Reading an antibody interface with a fructose transporter domain

The target is the type-2 EIIB domain of the fructose-specific PTS component EIIB'BC from Vibrio cholerae serotype O1: MKIAIVTACPSGVANSIIAAGLLQQASKTLGWEAYIECHSTVIAGHTLSEEEINKADLVILAANGKIDMQRFVGKKVYQSPITACTSDPVGYLKQAAE

The starting binder is an antibody Fv: VH: QVQLQQSGPRLVRPSQTLSLTCAISGDSITSSNVLWNWIRQSPSRGLEWLGYTFYSGKWNNDYAVSVKSRITVNPDTSRNQFTLQLNSVTPEDTALYYCARLSIYLPLDYWGQGTLVTVSS VL: QSALTQPASVSGSPGQSITISCTGTSSDEIYLYAISWYQQHPDKAPKVLLYYVRYRDSGVSSRFSGSKSGNTASLTISGLQAEDQADYHCSSRGDDTQTVFGGGTKLTVL

The predicted pose of the binder on its target:
């Protein structure tokens, strides 16, 4: 399974990075390929390319605040607050894929 | 393979500046999503993070509150190395100093060999 | 920022299982999901064992496992061996990706 992940937290830089890392490891556990866009003020973040979005079977938006949805039109999107993925990231991804 | 090689003086007098160098091989100091750290260790304080430098379009730094007024971490792109400068040292700065690499989503994966710095008259 | 508390020492006999705790404050729960564990033998730099609570670094024995309950993360070493005698450090991330370390735990193998 191929997934695109966006993490963002306007009030906390570390929250976005930690969520991205947790979801990256959960994806590895499931044998899924993950493309990650992490919104952070500490280091340069990768922005999902059009190709990565097109390849993805599922888009995960683990984010507080607003995310531009235009580039995800026509994709299956699972959206949640950033903290929804922290306690059981594998279970979170399985639920998103249902 | 990434390696971090430290160098610098092992004895520093009080009130002077402690200066250490970390040379990087197998990676670039400008690698994206990589932070270059200094950490020290003493029996009384354990492991103590001091600060980092990283490149993201420009050079960025952050430092531990405990040393923020005295510390500078400087990159040197031409030599692929970074330095620690700690001003106005006291005997409480006596410690084993390490440099270490942090990839943003992973733990501190490569460490220098350590440099024991003694601050003494 | 958040302090991480470890016991100063733990001991065990060969073949036993031991657990080392790393306790943070309740106000920083998300940072506790980023707990890493390092092993440090005398005169050597720390070496990564685990990250994000339970994921083993490449080449780390499955005898090392990690867990979290509330604001306490735990490192468990099963089938204790003499070479496991070392210092063990937990760490997490603070604001702006600063690194926070626990006080360290000396493991003695009897």
């Amino acid at each position: 399974m191929k997934i695109a992940i966006v993490t963002a937290c306007p009030s906390g830089v570390a929250n976005s990075i930690i969520a991205a890392g947790l979801l990256q490891q959960a994806s590895k556990t499931l044998g899924w390929e993950a493309y990650i866009e992490c919104h952070s003020t500490v280091i340069a973040g990768h922005t999902l390319s059009e190709e990565e979005i097109n390849k993805a079977d599922l888009v995960i938006l683990a984010a507080n605040g607003k995310i531009d949805m235009q580039r995800f039109v026509g994709k299956k999107v699972y959206q949640s607050p950033i903290t929804a993925c922290t306690s059981d990231p594998v279970g979170y991804l399985k639920q998103a894929a249902e | 393979q990434v390696q971090l090689q430290q160098s610098g003086p092992r004895l520093v007098r009080p009130s002077q500046t402690l200066s250490l160098t970390c040379a990087i091989s197998g990676d670039s100091i400008t690698s994206s999503n990589v932070l270059w750290n200094w950490i020290r260790q003493s029996p009384s304080r354990g492991l103590e993070w001091l600060g980092y430098t990283f490149y993201s379009g420009k050079w960025n730094n952050d430092y531990a509150v405990s040393v923020k007024s005295r510390i500078t971490v400087n990159p040197d792109t031409s030599r692929n190395q970074f330095t620690l400068q700690l001003n106005s040292v006291t005997p409480e700065d006596t410690a084993l100093y390490y440099c270490a690499r942090l990839s943003i989503y992973l733990p501190l994966d490569y460490w220098g060999q350590g440099t024991l710095v003694t601050v003494s008259s | 920022q958040s302090a991480l508390t470890q016991p100063a020492s733990v001991s065990g006999s060969p073949g036993q299982s031991i657990t080392i705790s790393c306790t943070g404050t309740s106000s920083d729960e998300i940072y506790l999901y980023a707990i890493s564990w390092y092993q440090q033998h005398p005169d050597k730099a720390p070496k990564v064992l685990l990250y994000y609570v339970r994921y083993r670094d490449s080449g780390v024995s499955s005898r090392f496992s990690g867990s979290k309950s509330g604001n306490t993360a735990s490192l468990t070493i099963s089938g204790l061996q003499a070479e496991d005698q070392a210092d063990y450090h937990c760490s997490s991330r603070g604001d702006d990706t600063q690194t926070v370390f626990g006080g360290g735990t000396k493991l003695t193998v009897l």

The site is largely helical. Target residues Ala14 to Thr29 present the nonpolar Ile17, Ile18 and Leu22 alongside the polar Gln24 and Gln25. Nearby lie a loop running from Val42 to Gly45 and a patch around Thr86. At the start, the heavy chain covers the loop and Ile17, while the light chain covers Ile18, Leu22, Gln25 and Thr86.

Binder residues carry H: or L: for heavy or light chain, target residues have no prefix, and numbering is sequential along each chain. Every structure and outcome here is computed, and none is measured. Each mutant is compared with the parent sequence, the best design up to that point.

What does L:Tyr31→Val do in CDR-L1?

Prediction: The replacement is neutral, and the parent sequence stays. Tyrosine rests against Ala14 and Ile18, whereas the shorter valine reaches only Ile18. Elsewhere, L:Thr97 gains contact with Ile17 and Val42, while L:Ile30 leaves Ile18 and L:Tyr52 leaves Gln25. An aromatic ring seems dispensable at this position.

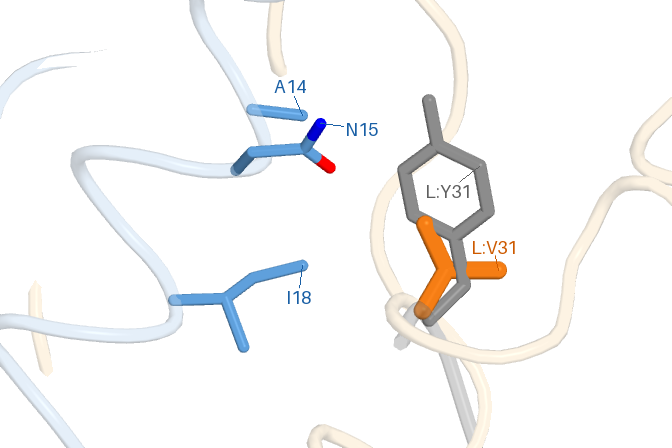
L:Tyr31→Val, with the old side chain in gray, the new one in orange, and target residues Ala14, Asn15 and Ile18 in blue. The close-ups each come from a single predicted structure, whose polar contacts are dashed; the text counts only contacts that most of the models share.

What happens when H:Leu106→Glu, L:Tyr31→Ser, L:Tyr55→Phe and L:Thr97→Leu come together?

Prediction: This mutant ranks slightly better and becomes the parent sequence. In CDR-H3, H:Leu106 only grazes Gln25, but glutamate forms a salt bridge with Lys28. In CDR-L3, leucine lies against Ile17 and Val42, which threonine hardly reaches. L:Phe55 keeps the contact with Gln25, while L:Ser31 gives up most of the tyrosine's packing. Charge pairing and added nonpolar contact are plausible contributors, though neither is isolated.

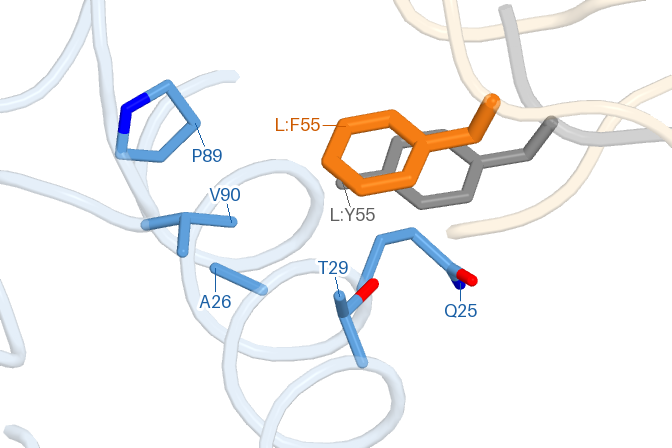
L:Tyr55→Phe beside target residues Gln25, Ala26, Thr29, Pro89 and Val90.

How does L:Ile30→Ala fare in CDR-L1?

Prediction: It is tolerated, without displacing the parent sequence. Isoleucine touches Asn15 and Thr86; alanine loses these and merely brushes Ile18. New packing of H:Ile104 on Ile17, and of H:Tyr105 on Ile36 and Cys38, may offset the loss.

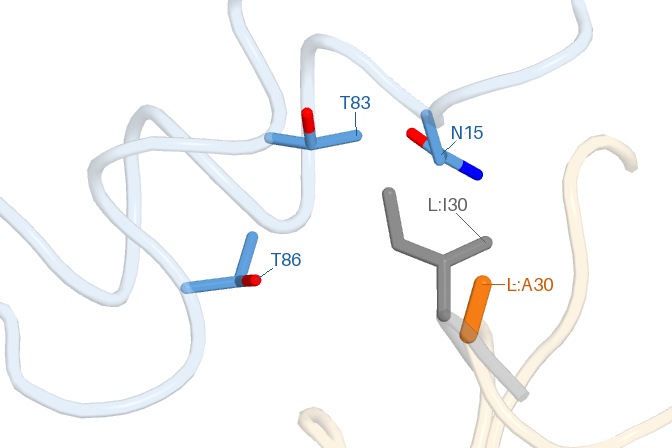
L:Ile30→Ala with target residues Asn15, Thr83 and Thr86.

What follows from pairing H:Lys58→Arg in CDR-H2 with L:Asp96→Gly in CDR-L3?

Prediction: The pair is slightly beneficial, and both replacements are carried forward. Neither lysine nor arginine holds a steady contact with the target. The aspartate has none either, and glycine just skims Val13 and Ala14. These contacts do not explain the gain.

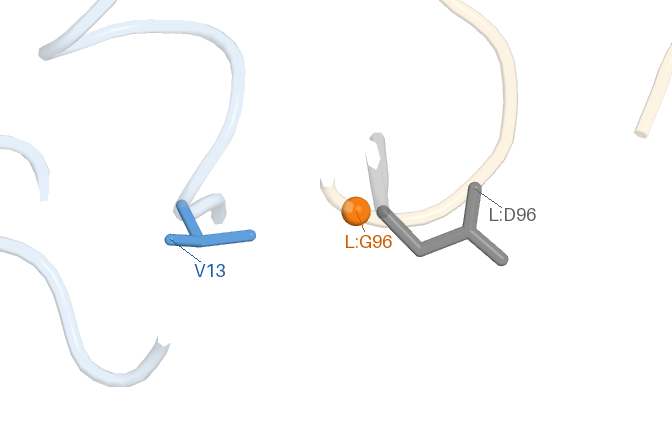
L:Asp96→Gly near target residue Val13.

Where does H:Ser103→Tyr, in CDR-H3, leave the design?

Prediction: It ranks about the same, so serine stays. Serine makes no lasting target contact, and even the much larger tyrosine only just reaches Gln24. The position appears to have room for a ring but little for it to rest on.

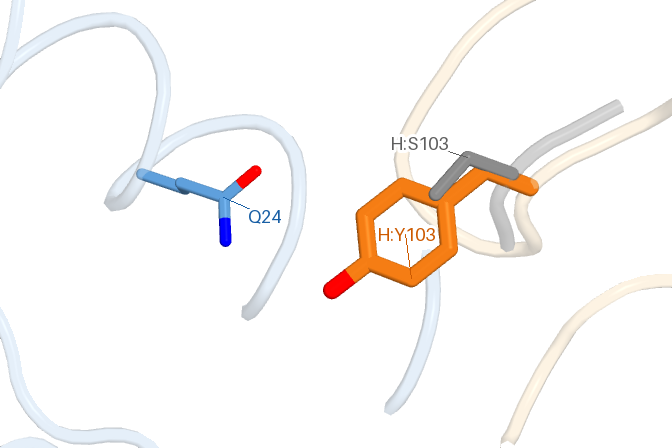
H:Ser103→Tyr near target residue Gln24.

What is the effect of H:Ser56→Glu in CDR-H2?

Prediction: The change is neutral and is not kept. Serine touches Ile43 and hydrogen-bonds to the backbone of Ala44. Glutamate preserves these interactions, adding packing on Ala44 and a hydrogen bond to the Gly45 backbone. The cost of partly burying a charge may cancel what the extra contacts offer.

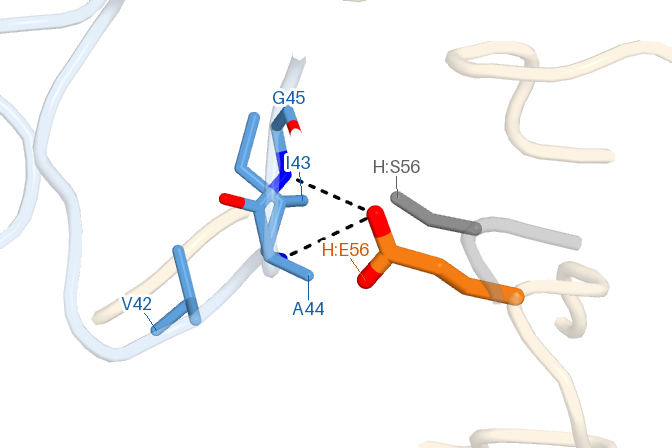
H:Ser56→Glu beside target residues Val42, Ile43, Ala44 and Gly45.

How does the design respond to L:Arg93→Phe in CDR-L3?

Prediction: Computed affinity is higher, and this mutant becomes the parent sequence. Arginine makes only glancing contact with Ala14 and Ile17, whereas phenylalanine settles against Ile17 and Ile18. A nonpolar ring probably suits these isoleucines better than a flexible, charged side chain does. The surroundings also adjust: H:Phe54 gains Val42, L:Asp95 gains Val13, and Gln25 trades a hydrogen bond with L:Tyr51 for a backbone hydrogen bond involving H:Tyr105. As the only replacement, L:Arg93→Phe earns the credit.

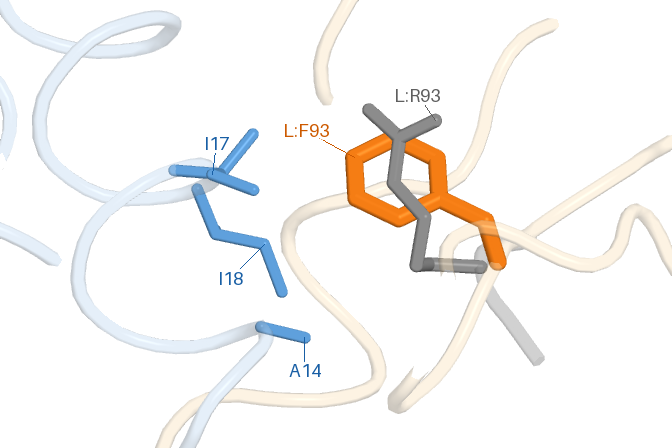
L:Arg93→Phe with target residues Ala14, Ile17 and Ile18.

What comes of combining L:Ser31→Val, L:Tyr33→Met, L:Phe55→Leu and L:Gly94→Ala?

Prediction: The combination is strongly deleterious and is dropped. In the parent sequence, L:Tyr33 of CDR-L1 covers Leu22, Thr86 and Ser87, and L:Phe55 of CDR-L2 covers Gln25, Ala26, Pro89 and Val90. L:Ser31 and L:Gly94 make only marginal contact. The mutant cannot be placed reliably on the target, so its contacts are unknown. Losing both broad rings is a reasonable suspect, but the methyl group added at L:94 could also disturb CDR-L3.

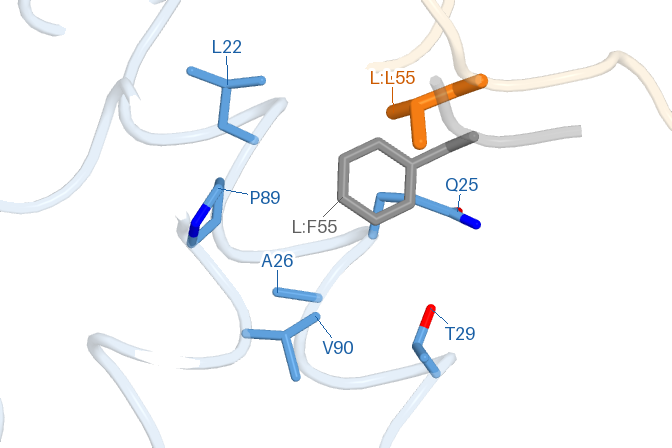
L:Phe55→Leu with target residues including Leu22, Gln25, Ala26, Pro89 and Val90.

What do H:Ser56→Phe and L:Asp28→Thr do together?

Prediction: This mutant ranks worse, and the parent sequence stands. Phenylalanine lies against Ile43 and Ala44, but its side chain cannot replace serine's hydrogen bond to the Ala44 backbone. L:Phe93 also loses Ile17. At L:28, in CDR-L1, neither residue steadily touches the target. Since the tolerated glutamate at H:56 keeps the hydrogen bond, this target loop may prefer a polar partner, although an indirect effect of L:Thr28 remains possible.

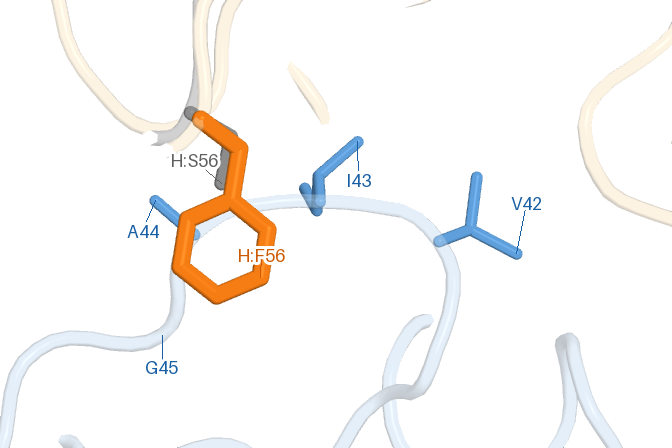
H:Ser56→Phe beside target residues Val42, Ile43, Ala44 and Gly45.

How does a mutant with H:Tyr105→Val, L:Tyr33→Gln, L:Phe55→Val and L:Gly96→Phe compare?

Prediction: It ranks far worse and is set aside. In the parent sequence, H:Tyr105 of CDR-H3 spreads across Ala20, Gly21, Gln24 and Ile36, where the small alanine and glycine let a ring approach the helix closely. This mutant removes that ring and those at L:33 and L:55, and adds bulk where glycine skirts Val13 and Val42. No dependable binding arrangement emerges. Lost aromatic packing is again a likely cause, but the blame cannot be divided.

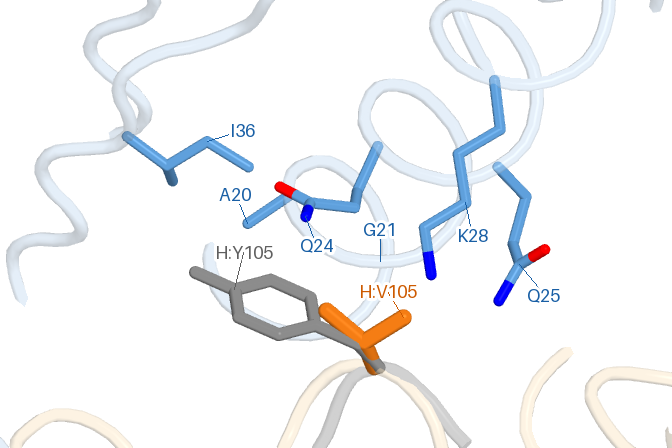
H:Tyr105→Val with target residues Ala20, Gly21, Gln24, Gln25, Lys28 and Ile36.

What about L:Asp95→Trp in CDR-L3?

Prediction: The replacement is severely damaging, so aspartate stays. Aspartate sits against Val13 and hydrogen-bonds to the backbone of Ala14, near the start of the helix, where exposed amides often welcome a carboxylate. With tryptophan the antibody binds in a different modelled orientation, with the new residue against Ile17, Cys38 and Ile43 and its backbone hydrogen-bonded to that of Gly21. Tryptophan probably neither fits the original spot nor supplies its polar anchor.

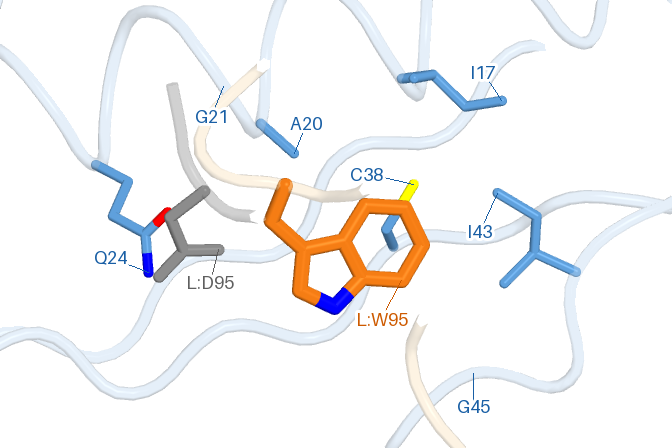
L:Asp95→Trp, with the old binder laid onto the new pose, among target residues including Ile17, Gly21, Cys38 and Ile43.

What does H:Phe54→Tyr change in CDR-H2?

Prediction: Expected affinity is about the same, and phenylalanine is retained. Both rings lean on Val42 and Ile43. Tyrosine adds a hydrogen bond to the Val42 backbone, but packing on Val13, Ile18 and Gly21 thins elsewhere. The new bond may do little more than replace one with water.

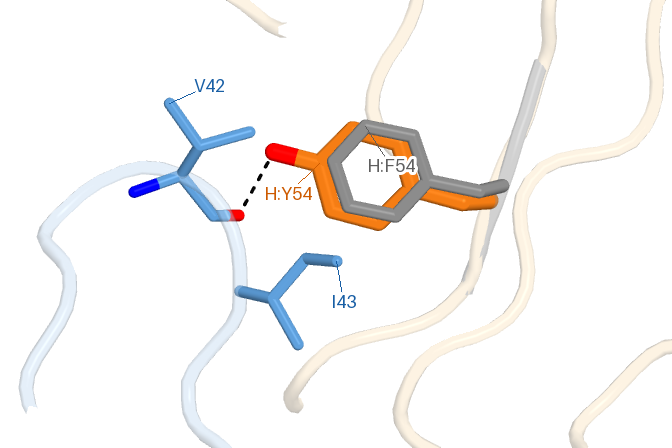
H:Phe54→Tyr beside target residues Val42 and Ile43.

Where do L:Phe93→Arg and L:Gly96→Met lead?

Prediction: Modelled affinity is lower, and neither replacement is kept. Methionine gains packing on Val42, but arginine loses Ile18 and scarcely meets Ile17. H:Phe54 also lets go of Val42, and Gln25 returns to its hydrogen bond with L:Tyr51. This largely mirrors the earlier single replacement at L:93 and supports a preference for phenylalanine, though methionine's share is unresolved.

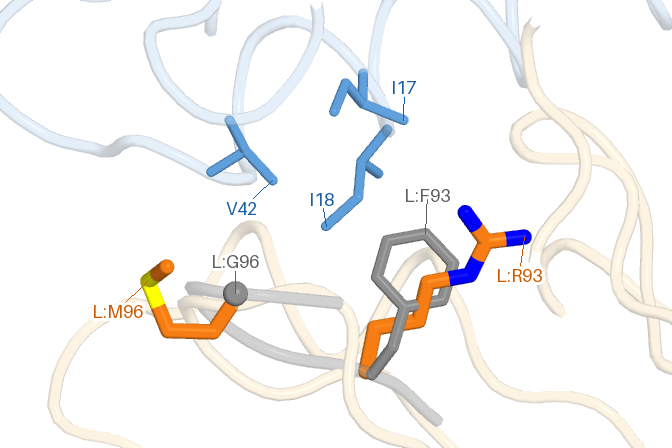
L:Phe93→Arg and L:Gly96→Met with target residues Ile17, Ile18 and Val42.

What happens when H:Phe54→Tyr is joined by H:Pro107→Gly?

Prediction: The pair is neutral, leaving the parent sequence unchanged. Tyrosine again keeps the ring's packing and bonds to the Val42 backbone. Neither proline nor glycine at H:107, in CDR-H3, steadily contacts the target. Because the tyrosine alone is also neutral, the glycine appears to be tolerated.

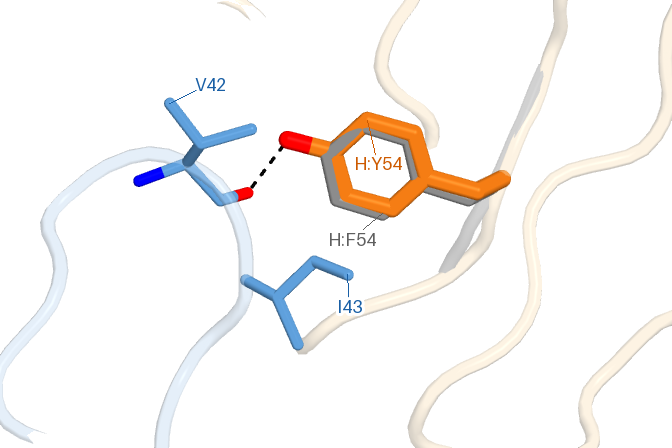
H:Phe54→Tyr in the double mutant, with target residues Val42 and Ile43.

The best design overall is the parent sequence established by L:Arg93→Phe. It also carries H:Lys58→Arg, H:Leu106→Glu, L:Tyr31→Ser, L:Tyr55→Phe, L:Asp96→Gly and L:Thr97→Leu. It ranks far better than the start, and its interface is predicted with confidence.

Its sequence is: VH: QVQLQQSGPRLVRPSQTLSLTCAISGDSITSSNVLWNWIRQSPSRGLEWLGYTFYSGRWNNDYAVSVKSRITVNPDTSRNQFTLQLNSVTPEDTALYYCARLSIYEPLDYWGQGTLVTVSS VL: QSALTQPASVSGSPGQSITISCTGTSSDEISLYAISWYQQHPDKAPKVLLYYVRFRDSGVSSRFSGSKSGNTASLTISGLQAEDQADYHCSSFGDGLQTVFGGGTKLTVL

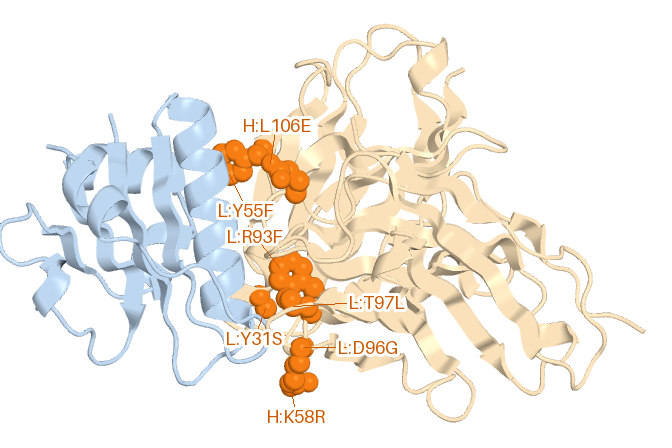
The whole final complex, with the target in pale blue, the binder in pale orange, and side chains that differ from the start as orange spheres.

What, then, does this target want? The predictions favor nonpolar cover over Ile17 and Ile18, most clearly from phenylalanine at L:93, with L:Leu97, L:Tyr52 and H:Ile104 around it. They also favor keeping the aromatic set of H:Tyr105, L:Tyr33 and L:Phe55, although these rings are only ever removed in combination. Either phenylalanine or tyrosine at H:54 suits Val42 and Ile43.

Where the target exposes backbone, the predictions favor polar side chains: aspartate at L:95 for Ala14, and serine or glutamate at H:56 for Ala44. The H:Glu106 salt bridge is less certain, since it is not among the final design's main contacts. L:30, L:31, H:103 and H:107 appear more forgiving. The changes to avoid are tryptophan at L:95, arginine at L:93, stripping several interface rings at once and, more tentatively, phenylalanine at H:56.